User: The target is a RusA family crossover junction endodeoxyribonuclease.
Target sequence: MFQVHGLPTPQGSTRAFVVKGKPIITSTAKGLSAWRRLVADVAQDFAPEQPWEGPVGIDLHFGLPKPKSAPKTRRVWPDKRPDLDKLTRAVLDALTYVVFADDSQVVEIRATKDYGAPGVAVEVHRILDPAISSG
Starting minibinder: QPELRRVKQLTFPLDEEFLADLRRHGIEFEAFREPVRYKGEPPVDGIAVYVLPADVARFRRIRAAFRARRAQ

In silico complex, binder last:
């Protein structure tokens, strides 16, 4: 449905700690907010006028920059960080309030990562009510 | 006019330079201040931009070019 160009950034945990009796919250990625806002910004161009309600499915295809040390002509898979599920989480959070109201609406996820042009291809579709076909 | 009743709302963080860019390209739009929500973050000062549905594709191209210039 749409493409977002940029370096995909994984969702990191925001943790609260107590240091000398005071709570401290830390972020694990400086670029995460910028990446998520870029995803949301691009998604606005393709989103419905109001966020969808009800079940949705999502297809995600992440492109990651190939390391300079990797073979130029052979296929190599990105079998290291960033983790695919954390990349997926960041995009789901970015699409919340834009394409759907709550990520609990997502009942189906297909996600891949591969080396290629940095970015993500995103498709979100509504899940049809099976009432006619199931009964 | 019937086409004016089909304005698509697009909501973005407030950026006066981008609004000026839209005007320069001749995009008809209306804009209203509205907070932008991002899950897990405080709302940011933003703007709801209304464009004709027929202009959405051209709006998207202008927005993408603006982002690319901004990133350089």
């Amino acid at each position: 449905m749409f493409q977002v160009h940029g370096l995909p950034t994984p969702q990191g945990s925001t943790r609260a700690f107590v240091v000398k009796g005071k709570p401290i919250i830390t972020s694990t990625a400086k670029g995460l907010s910028a990446w998520r806002r870029l995803v949301a910004d691009v998604a606005q161009d393709f989103a419905p006028e109001q966020p969808w309600e009800g079940p949705v499915g999502i297809d995600l295809h992440f492109g990651l920059p190939k390391p300079k040390s990797a073979p130029k002509t052979r296929r190599v898979w990105p079998d290291k960080r960033p983790d695919l599920d954390k990349l997926t989480r960041a995009v789901l959070d970015a699409l919340t309030y834009v394409v759907f109201a709550d990520d609990s609406q997502v009942v189906e996820i297909r996600a891949t990562k591969d080396y290629g042009a940095p970015g993500v291809a995103v498709e979100v579709h509504r899940i049809l009510d099976p009432a006619i076909s199931s009964g | 006019q019937p086409e004016l009743r089909r304005v698509k709302q697009l909501t973005f963080p407030l950026d006066e330079e981008f609004l000026a860019d839209l005007r320069r390209h001749g995009i008809e739009f209306e804009a209203f201040r509205e907070p932008v929500r991002y899950k897990g973050e405080p709302p940011v000062d933003g703007i709801a931009v209304y464009v004709l549905p027929a202009d959405v594709a051209r709006f998207r191209r202008i927005r993408a070019a603006f982002r690319a210039r901004r990133a350089q």

Model: All structures and outcomes here are computed, so any statement about binding reflects a prediction rather than a measurement.

User: What does F32Y, in the binder's second strand, do in the first trial?

Model: The modelled interface improves, and this becomes the current lead. Neither ring makes a lasting contact with the target, so any benefit from the added hydroxyl is probably indirect. Elsewhere, binder R67 gains a hydrogen bond to the backbone of target D41.

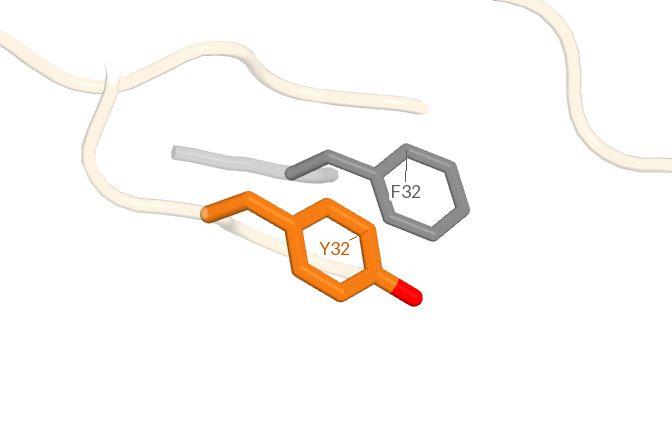
F32Y, with no target residue near enough to draw; close-ups show old side chains in gray, new ones in orange and target residues in blue. The close-ups each come from a single predicted structure, whose polar contacts are dashed; the text goes by what most predictions agree on, which may be fewer bonds.

User: What about L10F in the first strand, together with K39E in a binder loop?

Model: The modelled interface deteriorates sharply, with no reliable placement of the binder. In the current lead, L10 rests against target Q44, while K39 forms salt bridges with target D93 and D103. Glutamate would probably be repelled by those acids, though the paired mutations cannot be judged separately.

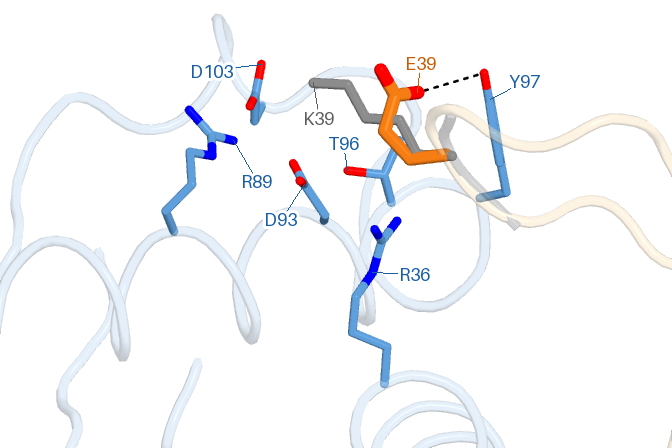
K39E beside target R36, R89, D93, T96, Y97 and D103.

User: How does Q9E in the first strand fare with Y38F in the loop?

Model: The pair is far inferior by the score and yields no dependable pose. Binder Q9 only grazes target Q44, whereas binder Y38 lies against target R37 and A40. Either the added charge or the missing hydroxyl could be responsible.

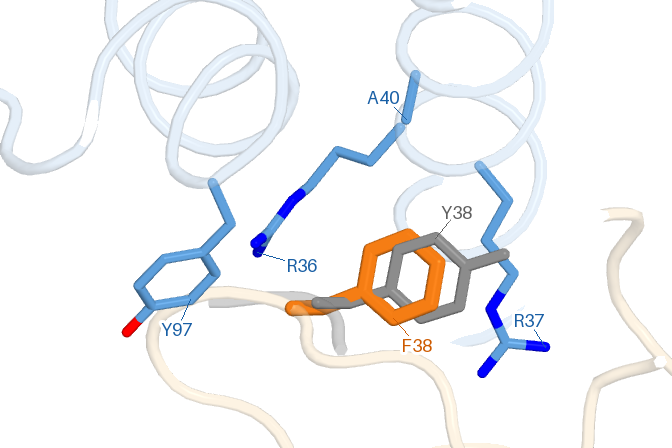
Y38F near target R36, R37, A40 and Y97.

User: Suppose Y38F comes with R63W, in the second helix.

Model: The modelled interface deteriorates greatly. Binder F38 keeps touching target R37 but leaves A40. Tryptophan cannot reproduce the salt bridge from binder R63 to target D41, and merely brushes D41 and D45. Binder K8 pairs with those acids instead, while L10 and T11 lose their contacts with target Q44. Both mutations may contribute.

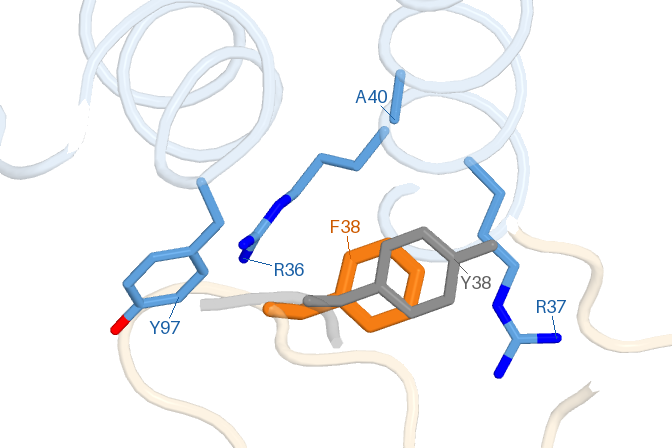
Y38F with target R36, R37, A40 and Y97.

User: And Q9F by itself?

Model: It is much inferior by the score, and the prediction cannot settle on a pose. The binder's glutamine makes only glancing contact with target Q44, which does little to explain this. A bulky aromatic ring may disturb how the strand sits.

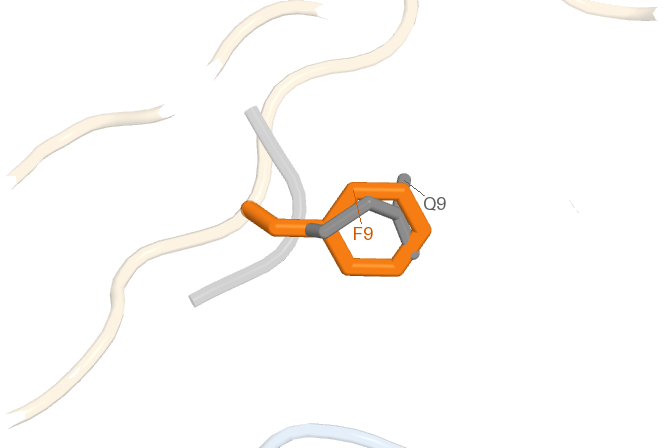
Q9F, with no target residue close enough to show.

User: What happens with R63F alone?

Model: The modelled interface deteriorates substantially. The salt bridge to target D41 gives way to a faint touch from the ring, and nearby binder R67 loses its packing on target D41 and V42 and its hydrogen bond to the D41 backbone. A new salt bridge joins binder E41 to target R36. With tryptophan also faring poorly, this position appears to prefer a positive charge to an aromatic surface.

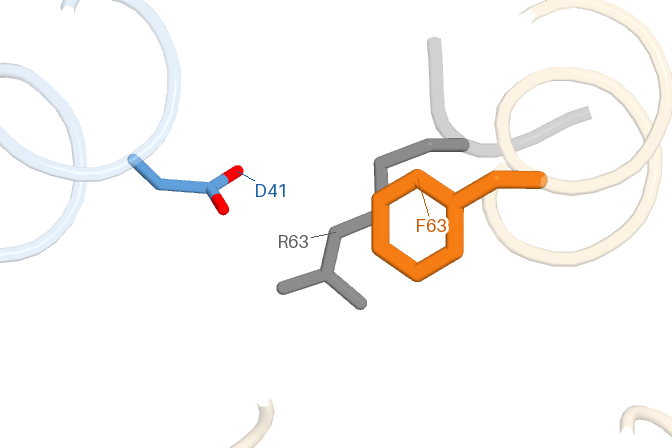
R63F next to target D41.

User: The next trial is F12S, in the loop after the first strand. What changes?

Model: The design is inferior by the score. Both side chains scarcely reach target D41, but binder L10 stops packing against target Q44. The phenylalanine may help by supporting the neighboring strand.

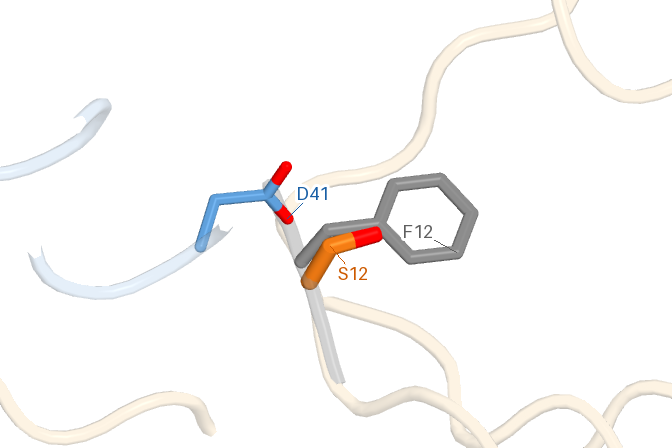
F12S near target D41.

User: What does Y38F do on its own?

Model: The modelled interface deteriorates heavily. The ring again keeps target R37 and loses A40. Binder T11 gives up its backbone hydrogen bond to target Q44, binder R63 switches from target D41 to D45, and binder F12 settles against target R37. This mutation could therefore account for both poor pairings that include it. The hydroxyl seems important, although no hydrogen bond from it to the target explains why.

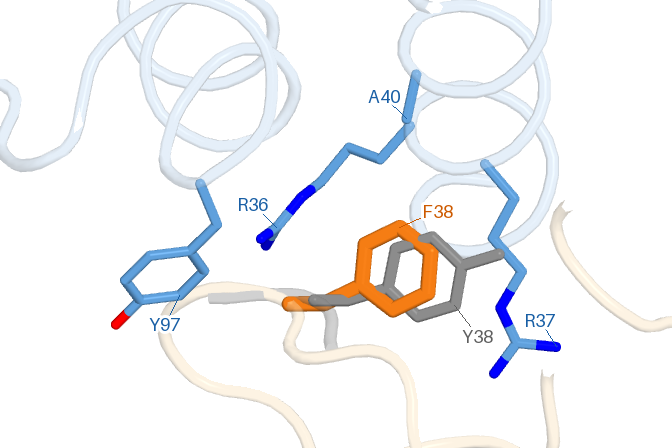
Y38F alongside target R36, R37, A40 and Y97.

User: How about T11E, in the first strand?

Model: It is superior by the score and joins F32Y in the current lead. Threonine's backbone hydrogen bond to target Q44 is replaced by a salt bridge from glutamate to target R37, a plausible source of the gain. The pose also shifts: binder K8 now engages target D41 and Q44, while binder L10 leaves Q44 and R67 loses its hydrogen bond to the D41 backbone.

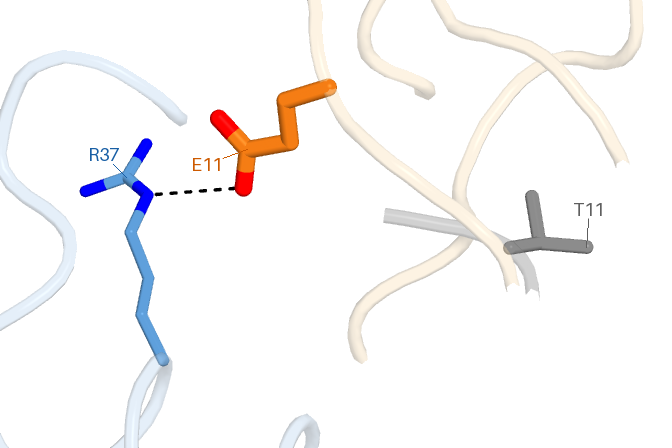
T11E beside target R37, with the old binder laid onto the new pose.

User: What follows from K8G, earlier in that strand?

Model: The modelled interface deteriorates. Binder K8 forms salt bridges with target D41 and D45, hydrogen bonds to the D41 backbone and packs against Q44. Glycine retains only a trace of the Q44 contact, and binder R6 picks up target E49. Lost side-chain contact could be the cause, as could glycine's tendency to loosen a strand.

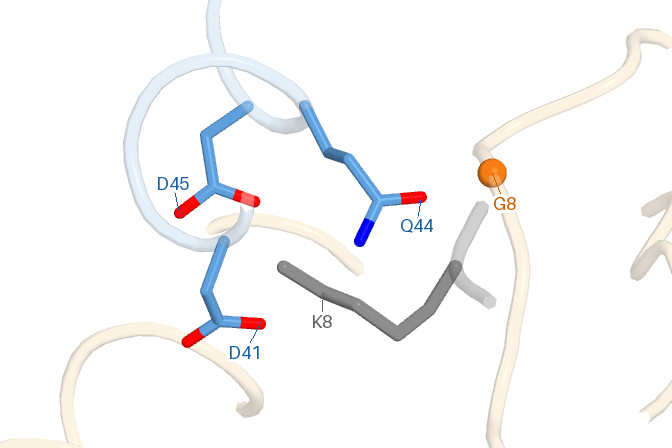
K8G with target D41, Q44 and D45.

User: And R60K, in the second helix?

Model: By the score, it is far inferior. Lysine still lies against target D45 and even adds a hydrogen bond to its backbone. However, the pose moves: binder E11 gains a backbone hydrogen bond to target Q44, and binder K8 loses its contacts with target D41 and Q44. Charge is unchanged, so arginine's reach or shape may be what matters.

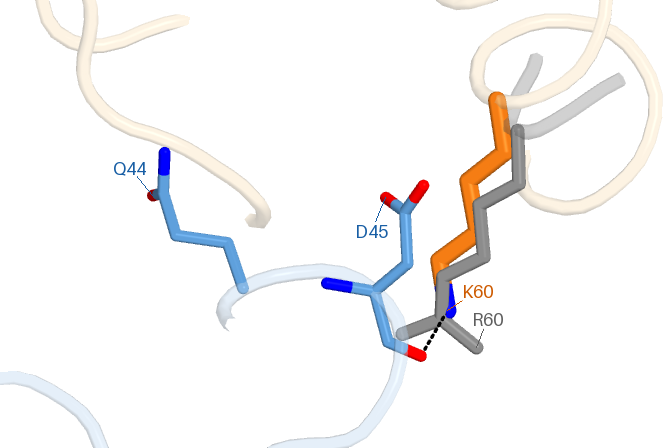
R60K near target Q44 and D45.

User: What does the same swap do further along the helix, as R67K?

Model: A large deterioration of the modelled interface follows. Binder R67 forms salt bridges with target D41 and D45 and rests on V42, while lysine keeps only the D41 bridge. Arginine's broad, flat guanidinium group seems better able to span the acids while covering the valine.

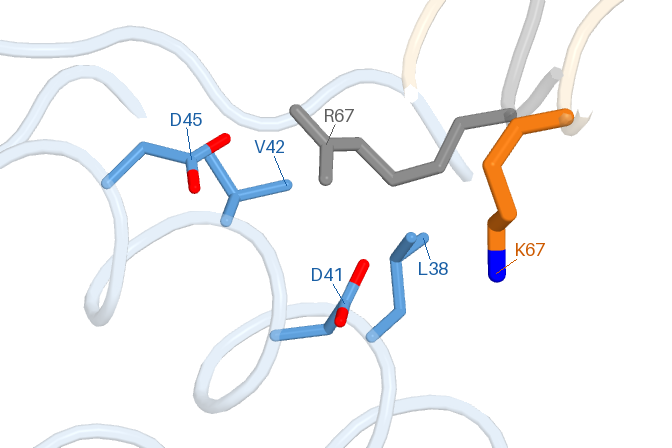
R67K among target L38, D41, V42 and D45.

User: How do K8V and Q9N fare together in the first strand?

Model: The modelled interface improves, and both pass into the current lead. Binder V8 gives up lysine's bonds to target D41 and D45 but still packs on Q44. N9 keeps the backbone hydrogen bond to Q44 that Q9 makes by this stage. Binder R60 gains hydrogen bonds to the backbone of target Q44 and A47, and binder R5 rests on target E49.

Neither mutation can take sole credit, but a positive charge at position 8 is evidently dispensable here. Valine suits strands and offers packing that glycine lacks, which may explain the contrast.

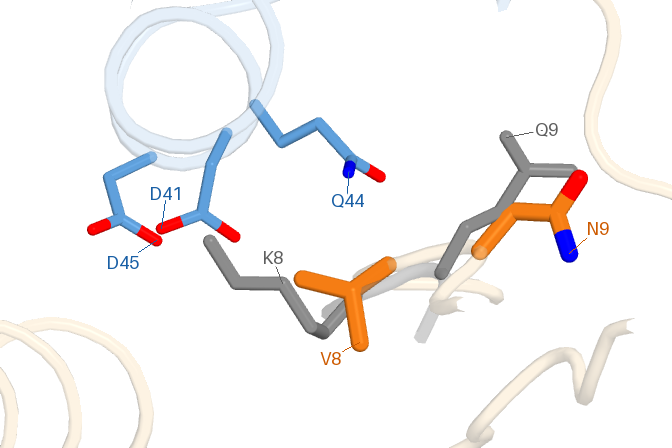
K8V and Q9N with target D41, Q44 and D45.

User: What about the neighboring L10Q?

Model: This design is inferior by the score. Binder L10 now only skims target D41 and Q44, and glutamine skims D41 alone. Further away, binder R37 loses its hydrogen bond to target Y97, while binder R60 gains packing on target F46. The local contacts explain little; leucine may help hold the binder's shape.

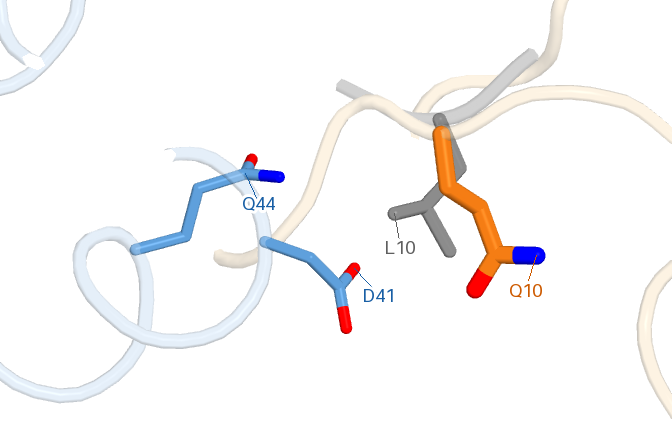
L10Q near target D41 and Q44.

User: What if V8S is combined with K39W?

Model: The modelled interface deteriorates severely, and no trustworthy pose emerges. Serine offers less surface than valine for packing on target Q44. Tryptophan removes the charge that binder K39 presents to target D93 and D103, and may crowd T96. Losing those salt bridges is a likely cause, but the trial does not isolate it.

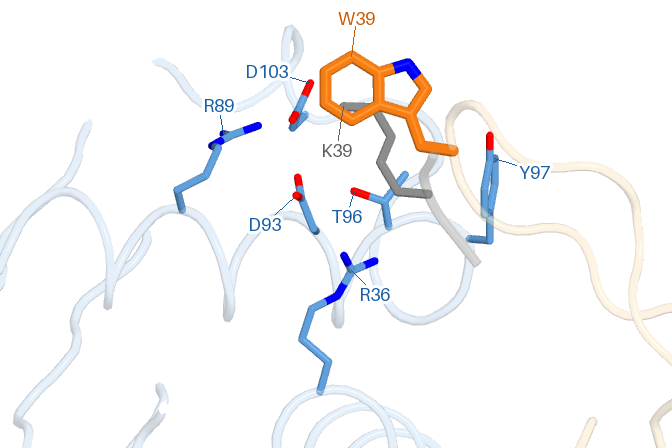
K39W by target R36, R89, D93, T96, Y97 and D103, with the variant laid onto the earlier design's pose.

User: How about E11R in the strand with E41L in the binder's loop?

Model: They are markedly inferior by the score, and the pose shifts. Binder R11 loses glutamate's salt bridge to target R37 and hardly reaches D41 and Q44. Binder E41 rests on target L32, whereas leucine lies against S33, R36 and R37. Binder Y38 also leaves L32, its partner in the current lead, for target R37 and A40, and binder R60 and R63 lose hydrogen bonds to the target's backbone. Removing acids near the target's arginines plausibly hurts, though each mutation's share is unknown.

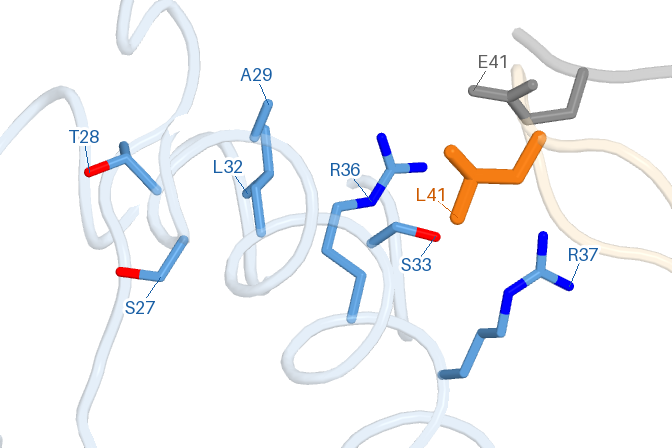
E41L among target S27, T28, A29, L32, S33, R36 and R37.

User: And Y38L with K39P, side by side in the loop?

Model: The modelled interface deteriorates drastically, leaving the binder without a credible position. Leucine replaces the ring that rests on target L32. Proline removes the charge facing target D93 and D103, and constrains a backbone that hydrogen bonds to target R36. Either could disrupt the loop.

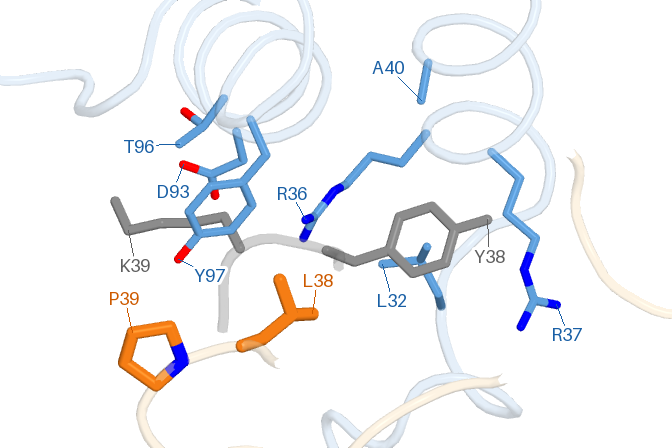
K39P and Y38L near target L32, R36, R37, A40, D93, T96 and Y97, with the variant laid onto the earlier design's pose.

User: Which design is best overall, and what does this target want?

Model: The best carries K8V, Q9N, T11E and F32Y. It is far superior to the start by the score, with a confidently predicted interface.
Final sequence: QPELRRVVNLEFPLDEEFLADLRRHGIEFEAYREPVRYKGEPPVDGIAVYVLPADVARFRRIRAAFRARRAQ

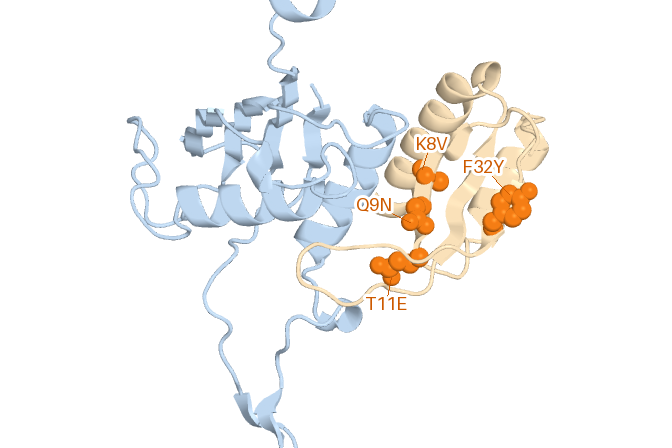
The whole final complex, with the target pale blue, the binder pale orange and side chains that differ from the start as orange spheres.

The predictions favor arginines at binder positions 60, 63 and 67, facing the target helix that carries D41 and D45. Along the first strand, they favor V8 packing on target Q44, N9 hydrogen bonding to it through the backbone, and an acid at 11 pairing with target R37. In the loop, they favor binder R37 against target Y97, Y38 and E41 against target L32, and K39 between target D93 and D103, although K39 and E41 are only ever changed alongside other residues. Away from close contact, they favor Y32 and hydrophobic L10 and F12.

The predictions argue against lysine at binder position 60 or 67, aromatics at 63, phenylalanine at 9 or 38, and glycine at 8. Even a swap as conservative as arginine to lysine, or tyrosine to phenylalanine, can cost much of the predicted fit.